Side-chain edits to a minibinder against an ASCH domain-containing protein

An arginine on a strand of the target stands out at this site, with side chains from two binder helices gathered around it. The target is an ASCH domain-containing protein from Bacteria candidate phyla, and the binder is a 76-residue minibinder. Every structure and effect reported here comes from a computed prediction of the interface, and none is measured.

Target sequence: MENKIIKLRFREENREIFEAIRTGRKTVETRAATERYQNIQPGDTLVLVCRKDQCIKQILAVKIFKSITTLLQQYQVQQIHPKLKTEEELKELYYSFPGYQAKIAQYGLVAMELG

Starting binder sequence: NNYYNANAAGYSREEVLEWVEDLARDLRRDEGIRLSPAEVRELAERLYEAGKGYTDDDMLEALDRMRRRIVAAARQ

Structure prediction before any mutation:
């Protein structure tokens, strides 16, 4: 079984999220579980890039959820987004992204636990 | 507040160029494929124009497609 490298790229305006992951304050990364995320396995490497900076994390666990509600049965909102406190805030954020509500409805959410 | 993963403001040309330069480094390391600086700039400009209105995940998928096309072309 060959381990894969998955890259995530962050805008400078989102540097705080990149730094939260780099320093270990944020240990769970979530995305709509679209095709690029469907073959991720524990042991794969996550490379995060922000401008000229990068950091490397290991994917320790991969979990699929049908909805934000079921995701939050497993994780606290603060683990997903350090400045958010409620499910409604997280829904408002994710549903503000163009087309993301439909992607979540179609594909669900992937949670990557990082180490 | 720039805490969100949304592409509400779009990507700058500089950010897109950096991402394609990073892809070029990956292609050299992983596949032995060398893109000229002119090729990198051309790819970045095309991605910048195509990516107006893309989310972060849309941009990542576009880069995945770009990599696959370059690798396929090099093997023909």
């Amino acid at each position: 079984m060959e381990n894969k490298i998955i890259k995530l790229r962050f805008r400078e305006e989102n540097r705080e999220i990149f730094e939260a992951i780099r320093t270990g304050r944020k240990t769970v990364e979530t995305r709509a579980a679209t095709e690029r995320y469907q073959n991720i396995q524990p042991g794969d490497t996550l490379v995060l890039v922000c401008r000229k900076d990068q950091c490397i994390k290991q994917i320790l666990a991969v979990k699929i959820f049908k909805s934000i509600t079921t995701l939050l049965q497993q994780y606290q909102v603060q683990q997903i987004h350090p400045k958010l406190k409620t499910e409604e805030e997280l829904k408002e954020l994710y549903y503000s992204f163009p087309g993301y509500q439909a992607k979540i409805a179609q594909y669900g959410l992937v949670a990557m636990e990082l180490g | 507040n720039n805490y969100y993963n949304a592409n509400a403001a779009g990507y700058s040309r500089e950010e897109v160029l950096e991402w394609v330069e990073d892809l070029a480094r990956d292609l050299r390391r992983d596949e032995g494929i060398r893109l000229s600086p002119a090729e990198v700039r051309e790819l970045a400009e095309r991605l910048y124009e195509a990516g107006k209105g893309y989310t972060d995940d849309d941009m990542l998928e576009a880069l995945d497609r770009m990599r696959r096309r370059i690798v396929a072309a090099a093997r023909q």

That arginine is Arg9. Around it the target presents Lys7 on the same strand, Arg11 and Arg51 in loops, Arg31 on another strand, and Arg36 and Lys103 in helices. The binder meets this basic surface with its N-terminal loop and its first and third helices. Each variant is made from the best design so far and compared with it.

Variant 1. With glutamine in place of Glu15, serine in place of Glu18, glutamate in place of Asp57 and phenylalanine in place of Leu60, the binder is predicted to hold the target far less firmly. No reliable pose emerges. Originally, binder Glu15 and Glu18 lie against target Arg51, Asp57 pairs with target Arg31, and Leu60 rests on target Leu8, Arg9 and Arg36. Both helices are altered at once, so no single edit can be blamed. The starting design stays.

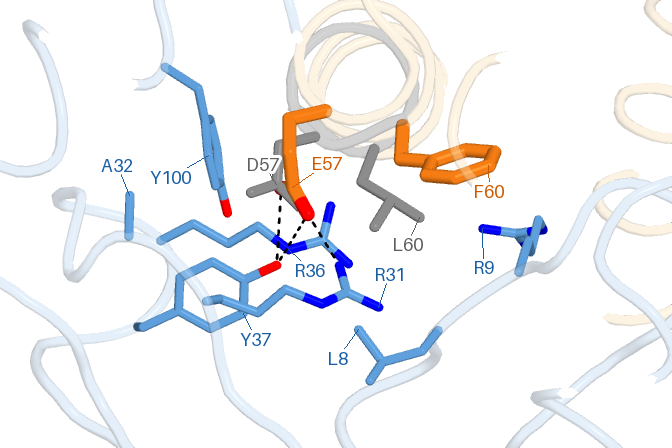
Phenylalanine in place of Leu60 and glutamate in place of Asp57 near target Arg9, Arg31, Arg36 and Tyr37, with old side chains gray, new ones orange and target residues blue. Each close-up shows one of several predicted models, with close polar atoms joined by dashes; a bond that most other predictions lack is treated as absent in the text.

Variant 2. Alanine in place of Asp64, on the binder's third helix, is likely a setback for predicted binding. The aspartate forms a salt bridge with target Arg36, whereas the short, uncharged alanine makes no lasting contact. Losing the charge pair is the probable cause, and Asp64 is retained.

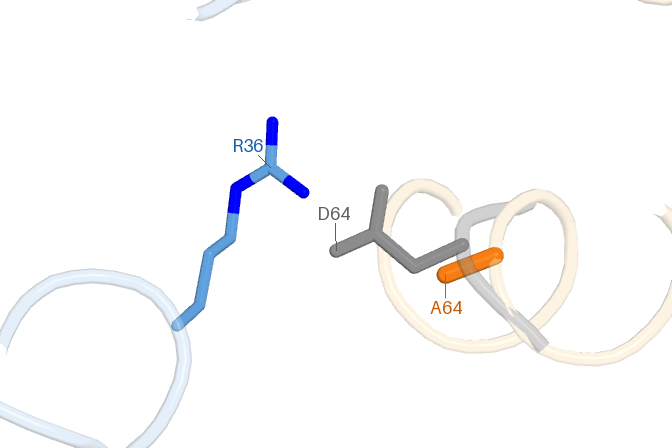
Alanine in place of Asp64, shown with target Arg36.

Variant 3. Once glutamine is put in place of Asp64, the binder is expected to bind more loosely. Glutamine still reaches target Arg36, but a neutral hydrogen bond replaces the salt bridge. Together with the alanine result, this suggests that the position needs negative charge and that polarity alone is not enough. The edit is dropped.

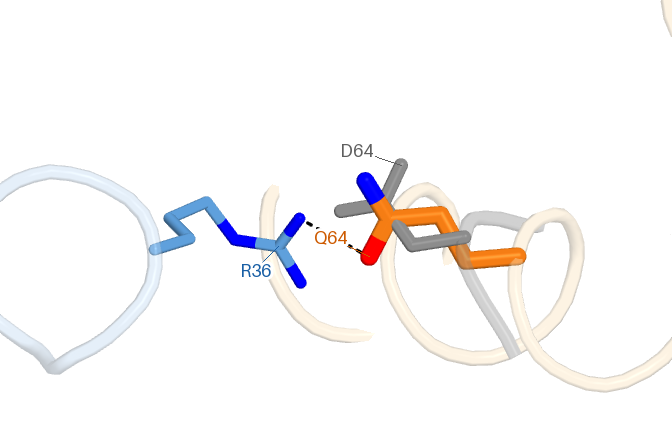
Glutamine in place of Asp64, shown with target Arg36.

Variant 4. Checked in silico, threonine in place of Ser12 looks like an upgrade. Neither residue, in the loop before the binder's first helix, keeps a contact with the target. Elsewhere, binder Glu15 trades a hydrogen bond to the backbone of target Glu12 for a salt bridge with target Arg11, while binder Asp56 loses its bridge to that arginine. The contacts do not clearly explain the gain. Thr12 is carried forward.

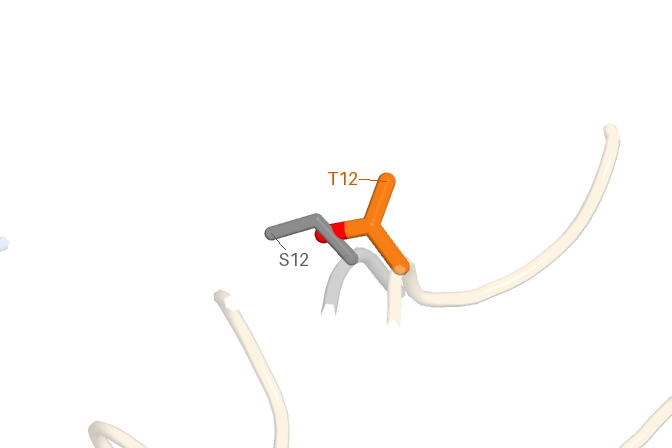
Threonine in place of Ser12, with no target residue near enough to be drawn.

Variant 5. Alanine in place of Gly10, methionine in place of Tyr11, alanine in place of Leu23 and leucine in place of Asp58 are together beneficial for predicted binding. Binder positions 10 and 11 keep their backbone hydrogen bond and packing with target Arg11, and position 23 still only grazes target Arg9. Binder Leu58 lies against target Lys103, where aspartate made a salt bridge.

In the N-terminal loop, binder Asn2 gains hydrogen bonds to target Glu13 and Asn14, and binder Tyr3 gains one to the backbone of target Thr30. A better-seated loop may contribute, but the credit cannot be divided among the edits. All four are carried forward.

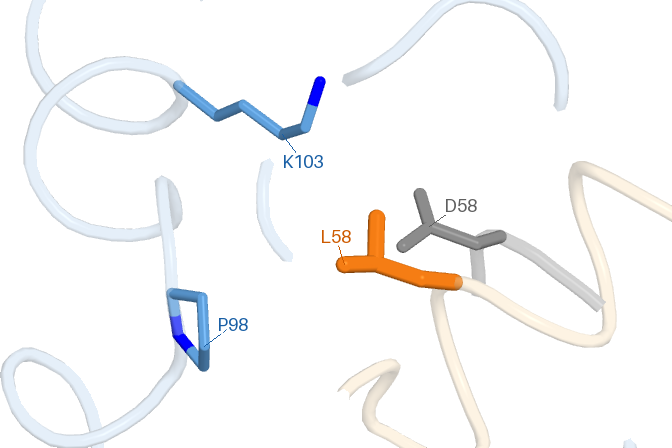
Leucine in place of Asp58, shown with target Pro98 and Lys103.

Variant 6. Predicted binding with proline in place of Asp64 is much weaker, and the model finds no dependable pose. The aspartate both lies against target Arg36 and pairs with its charge. Proline removes that charge and, lacking a backbone amide hydrogen, probably disturbs the third helix too, which would explain the severity. Asp64 stays.

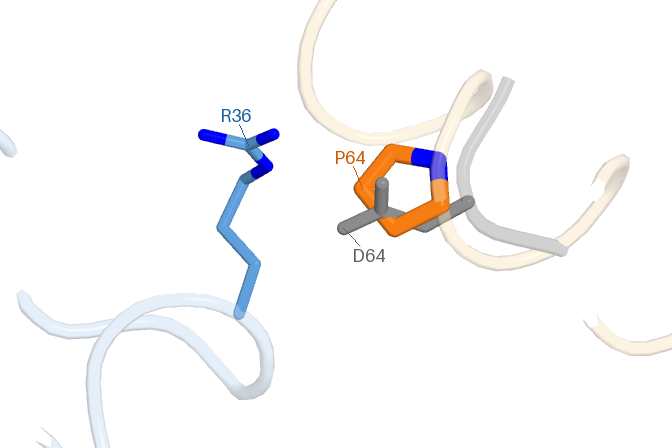
Proline in place of Asp64 near target Arg36, with the variant laid onto the earlier design's pose.

Variant 7. With phenylalanine in place of Asn5, threonine in place of Ala9, tyrosine in place of Gly53 and lysine in place of Thr55, the binder is predicted to hold the target about as firmly. Among these loop residues, binder Thr9 adds hydrogen bonds to target Arg11 and Glu13, while Phe5 and Tyr53 contribute little contact. Binder Lys55 keeps the packing on target Phe97 and adds Tyr100, but brings positive charge close to target Arg31. The pose shifts, and the hydrogen bonds gained in variant 5 disappear. Gains and losses may cancel, and none of the edits is kept.

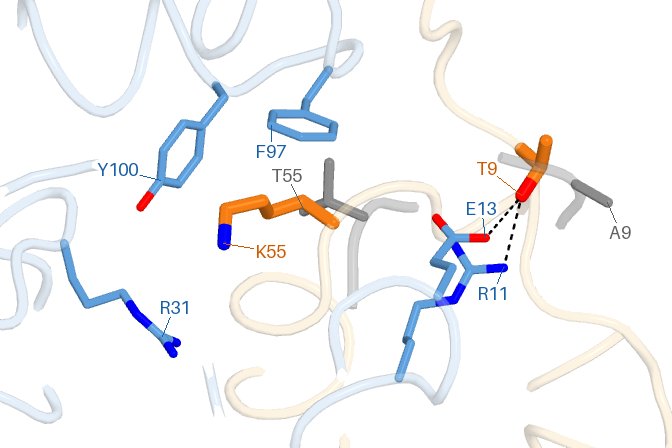
Lysine in place of Thr55 and threonine in place of Ala9, shown with target Arg11, Glu13, Arg31, Phe97 and Tyr100.

Variant 8. Tryptophan in place of Asp26, on the binder's first helix, is likely a large setback for predicted binding. The aspartate bridges to both Lys7 and Arg9 of the target. Tryptophan instead lies against target Ile5, Lys7 and Val47, and the binder moves, loosening the hold of its Tyr3 on target Thr30 and Arg31. Added hydrophobic contact apparently cannot replace charge pairing here, so Asp26 remains.

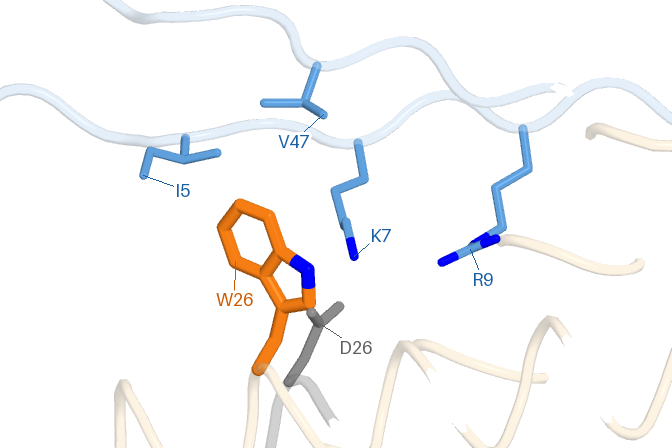
Tryptophan in place of Asp26, shown with target Ile5, Lys7, Arg9 and Val47.

Variant 9. Once asparagine is put in place of Asp22, the binder is expected to bind far more loosely. One helical turn from binder Asp26, this aspartate also pairs with target Lys7 and Arg9. Asparagine has nearly the same shape but no charge, and it holds no stable contact in the shifted pose. So small a change in shape points to the charge as what matters. Asp22 is retained.

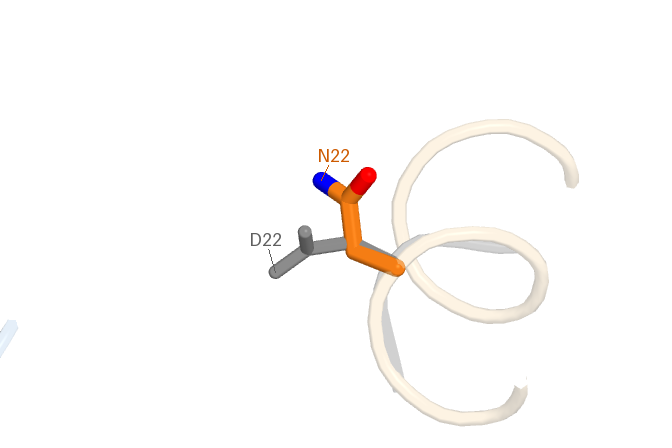
Asparagine in place of Asp22, with the old binder laid onto the new pose and no target residue near enough to be drawn.

Variant 10. Checked in silico, leucine in place of Tyr4 looks like a wash. The binder's tyrosine nestles against target Asn14, Ile17 and His81 and hydrogen-bonds to target Glu29, and leucine keeps none of this. The pose shifts, bringing binder Thr55 onto target Pro98 and binder Asp57 onto target Tyr100. These contacts may compensate, although the starting design's loop also sat differently, suggesting that it has more than one workable placement. The edit is not adopted.

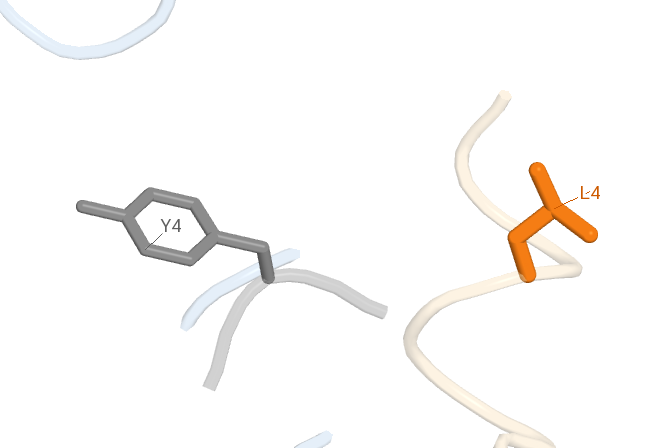
Leucine in place of Tyr4, with the old binder laid onto the new pose and no target residue near enough to be drawn.

Variant 11. For predicted binding, phenylalanine in place of Thr55 is very harmful. The threonine, in the loop before the binder's third helix, rests on target Phe97, whereas the variant yields no trustworthy pose. Lysine was tolerated here alongside other edits, so the difficulty may be a rigid ring that cannot bend away as a flexible chain can. Thr55 stays.

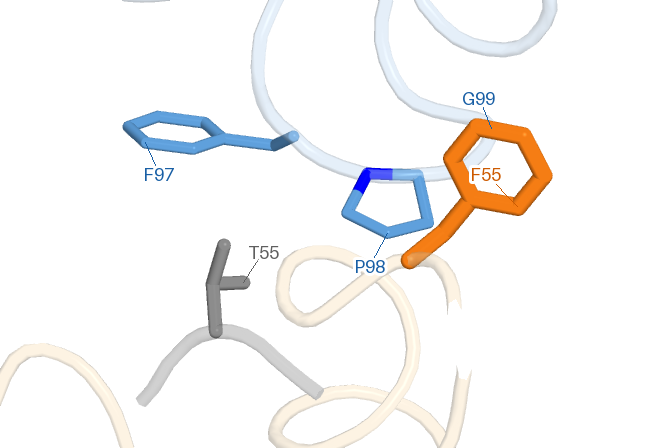
Phenylalanine in place of Thr55 near target Phe97, Pro98 and Gly99, with the variant laid onto the earlier design's pose.

Variant 12. Predicted binding with phenylalanine in place of Leu60, now as a single edit, is much weaker. The leucine fits against target Leu8, Arg9 and Arg36. Phenylalanine still touches both arginines but exchanges Leu8 for Lys7. Binder Asp26 loses its bridge to target Arg9, and binder Asp64 no longer packs against target Arg36. The larger ring seems to disturb the neighboring contacts, and it could account for variant 1 by itself. Leu60 is retained.

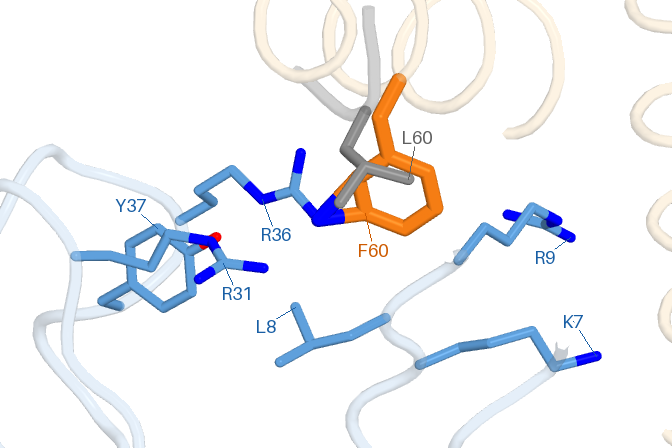
Phenylalanine in place of Leu60, shown with target Lys7, Leu8, Arg9 and Arg36.

Variant 13. With lysine in place of each of Asn2, Tyr3 and Glu15, and histidine in place of Arg68, the binder is predicted to hold the target far less firmly. No credible pose is found. Beforehand, binder Asn2 hydrogen-bonds to target Glu13 and Asn14, Tyr3 sits among target Tyr94, Phe97 and Tyr100, Glu15 pairs with target Arg11, and Arg68 only brushes target Glu35. Three new lysines facing a basic surface are plausibly repelled, though their effects cannot be separated from the lost contacts. All four edits are discarded.

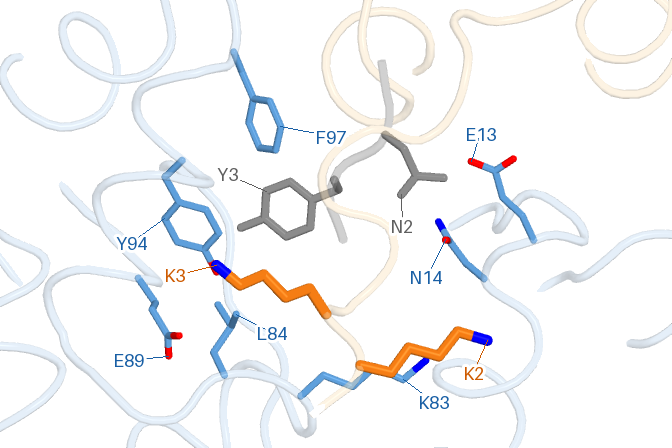
Lysines in place of Asn2 and Tyr3 near target Glu13, Asn14, Tyr94 and Phe97, with the variant laid onto the earlier design's pose.

Variant 14. Glycine in place of Ala6, leucine in place of Glu18, leucine in place of Ala23 and serine in place of Asp56 are together likely a wash for predicted binding. Binder Leu18 keeps the packing on target Arg51 without the salt bridge, and Ser56 lacks the aspartate's hydrogen bond to target Asn14. Binder positions 6 and 23 remain marginal, and the pose shifts. The bridge to Arg51 thus appears dispensable, at least in this combination. The best design so far is unchanged.

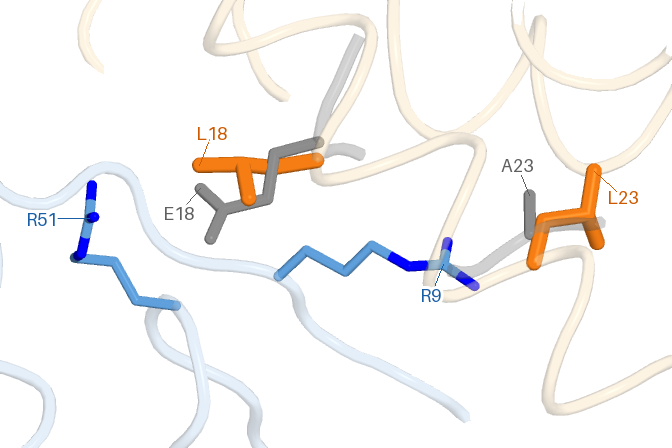
Leucines in place of Glu18 and Ala23, shown with target Arg9 and Arg51.

Variant 15. Once valine is put in place of Ala9, glutamine in place of Glu15, glutamate in place of Ala23 and phenylalanine in place of Leu60, the binder is expected to bind far more loosely. Binder Val9 keeps the backbone hydrogen bond to target Arg11, while Gln15 gives up the salt bridge to it and bonds to target Glu13. Binder Glu23 gains a bridge to target Arg9. Phe60 touches the same residues as leucine, but the pose shifts. Given variant 12, the phenylalanine is the leading suspect, and none of the edits is kept.

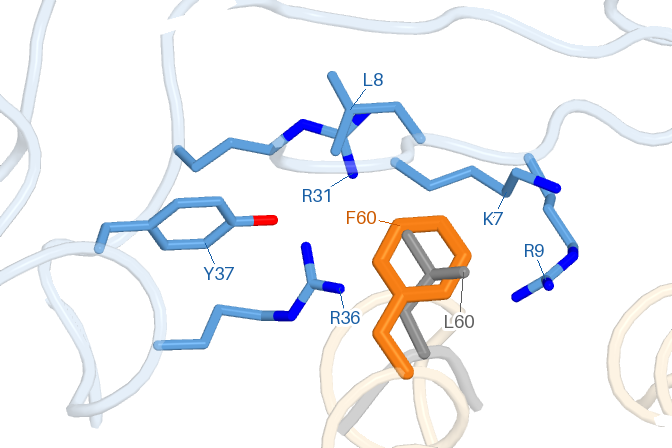
Phenylalanine in place of Leu60, shown with target Leu8, Arg9, Arg31 and Arg36.

Variant 16. Checked in silico, glutamate in place of Leu58 looks like an upgrade. The leucine only lies against target Lys103, whereas glutamate forms a salt bridge with it, as the original aspartate did. This apparently outweighs the loss of packing by binder Thr55 and Asp57 and the approach of binder Arg29 to the like-charged target Lys7. It also hints that variant 5 gained through its other edits. Glu58 is carried forward.

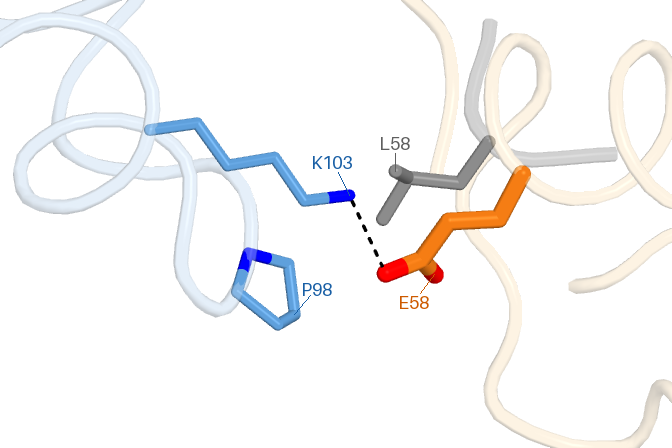
Glutamate in place of Leu58, shown with target Pro98 and Lys103.

Variant 16 is the best design overall. It differs from the start by Ala10, Met11, Thr12, Ala23 and Glu58, and is predicted to bind far better, with a confidently modelled interface.

Final binder sequence: NNYYNANAAAMTREEVLEWVEDAARDLRRDEGIRLSPAEVRELAERLYEAGKGYTDDEMLEALDRMRRRIVAAARQ

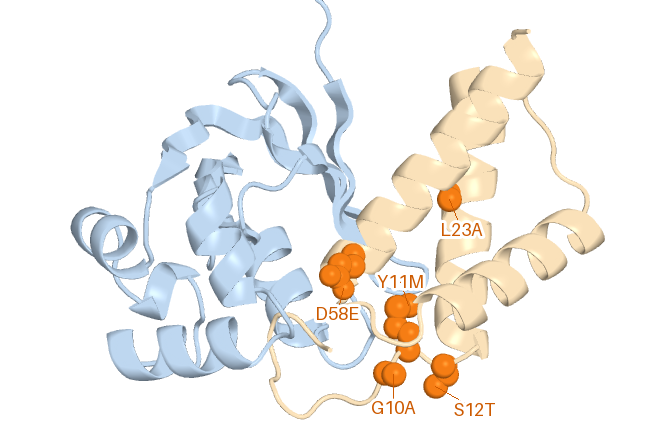
The final complex, with the target pale blue, the binder pale orange and the side chains that differ from the start as orange spheres.

Against this target, the predictions favor acidic side chains matched to its basic residues. The clearest cases are binder Asp22 and Asp26 facing target Lys7 and Arg9, Asp64 facing target Arg36, and Glu58 facing target Lys103. Binder Asp57 and Glu15 pair with target Arg31 and Arg11, but neither is tested alone. Among these charges, the predictions prefer leucine at binder position 60, against target Arg9 and Arg36, and a small residue such as threonine works at position 55.

The N-terminal loop adds backbone hydrogen bonds to target Arg11 and places binder Tyr3 among the target's aromatic residues, while binder positions 4 and 18 appear more forgiving. The predictions argue against neutralizing the key aspartates, even with amides, and against bulky rings at binder positions 26, 55 and 60. They also disfavor proline in the third helix and, less certainly, several added lysines on the binding face.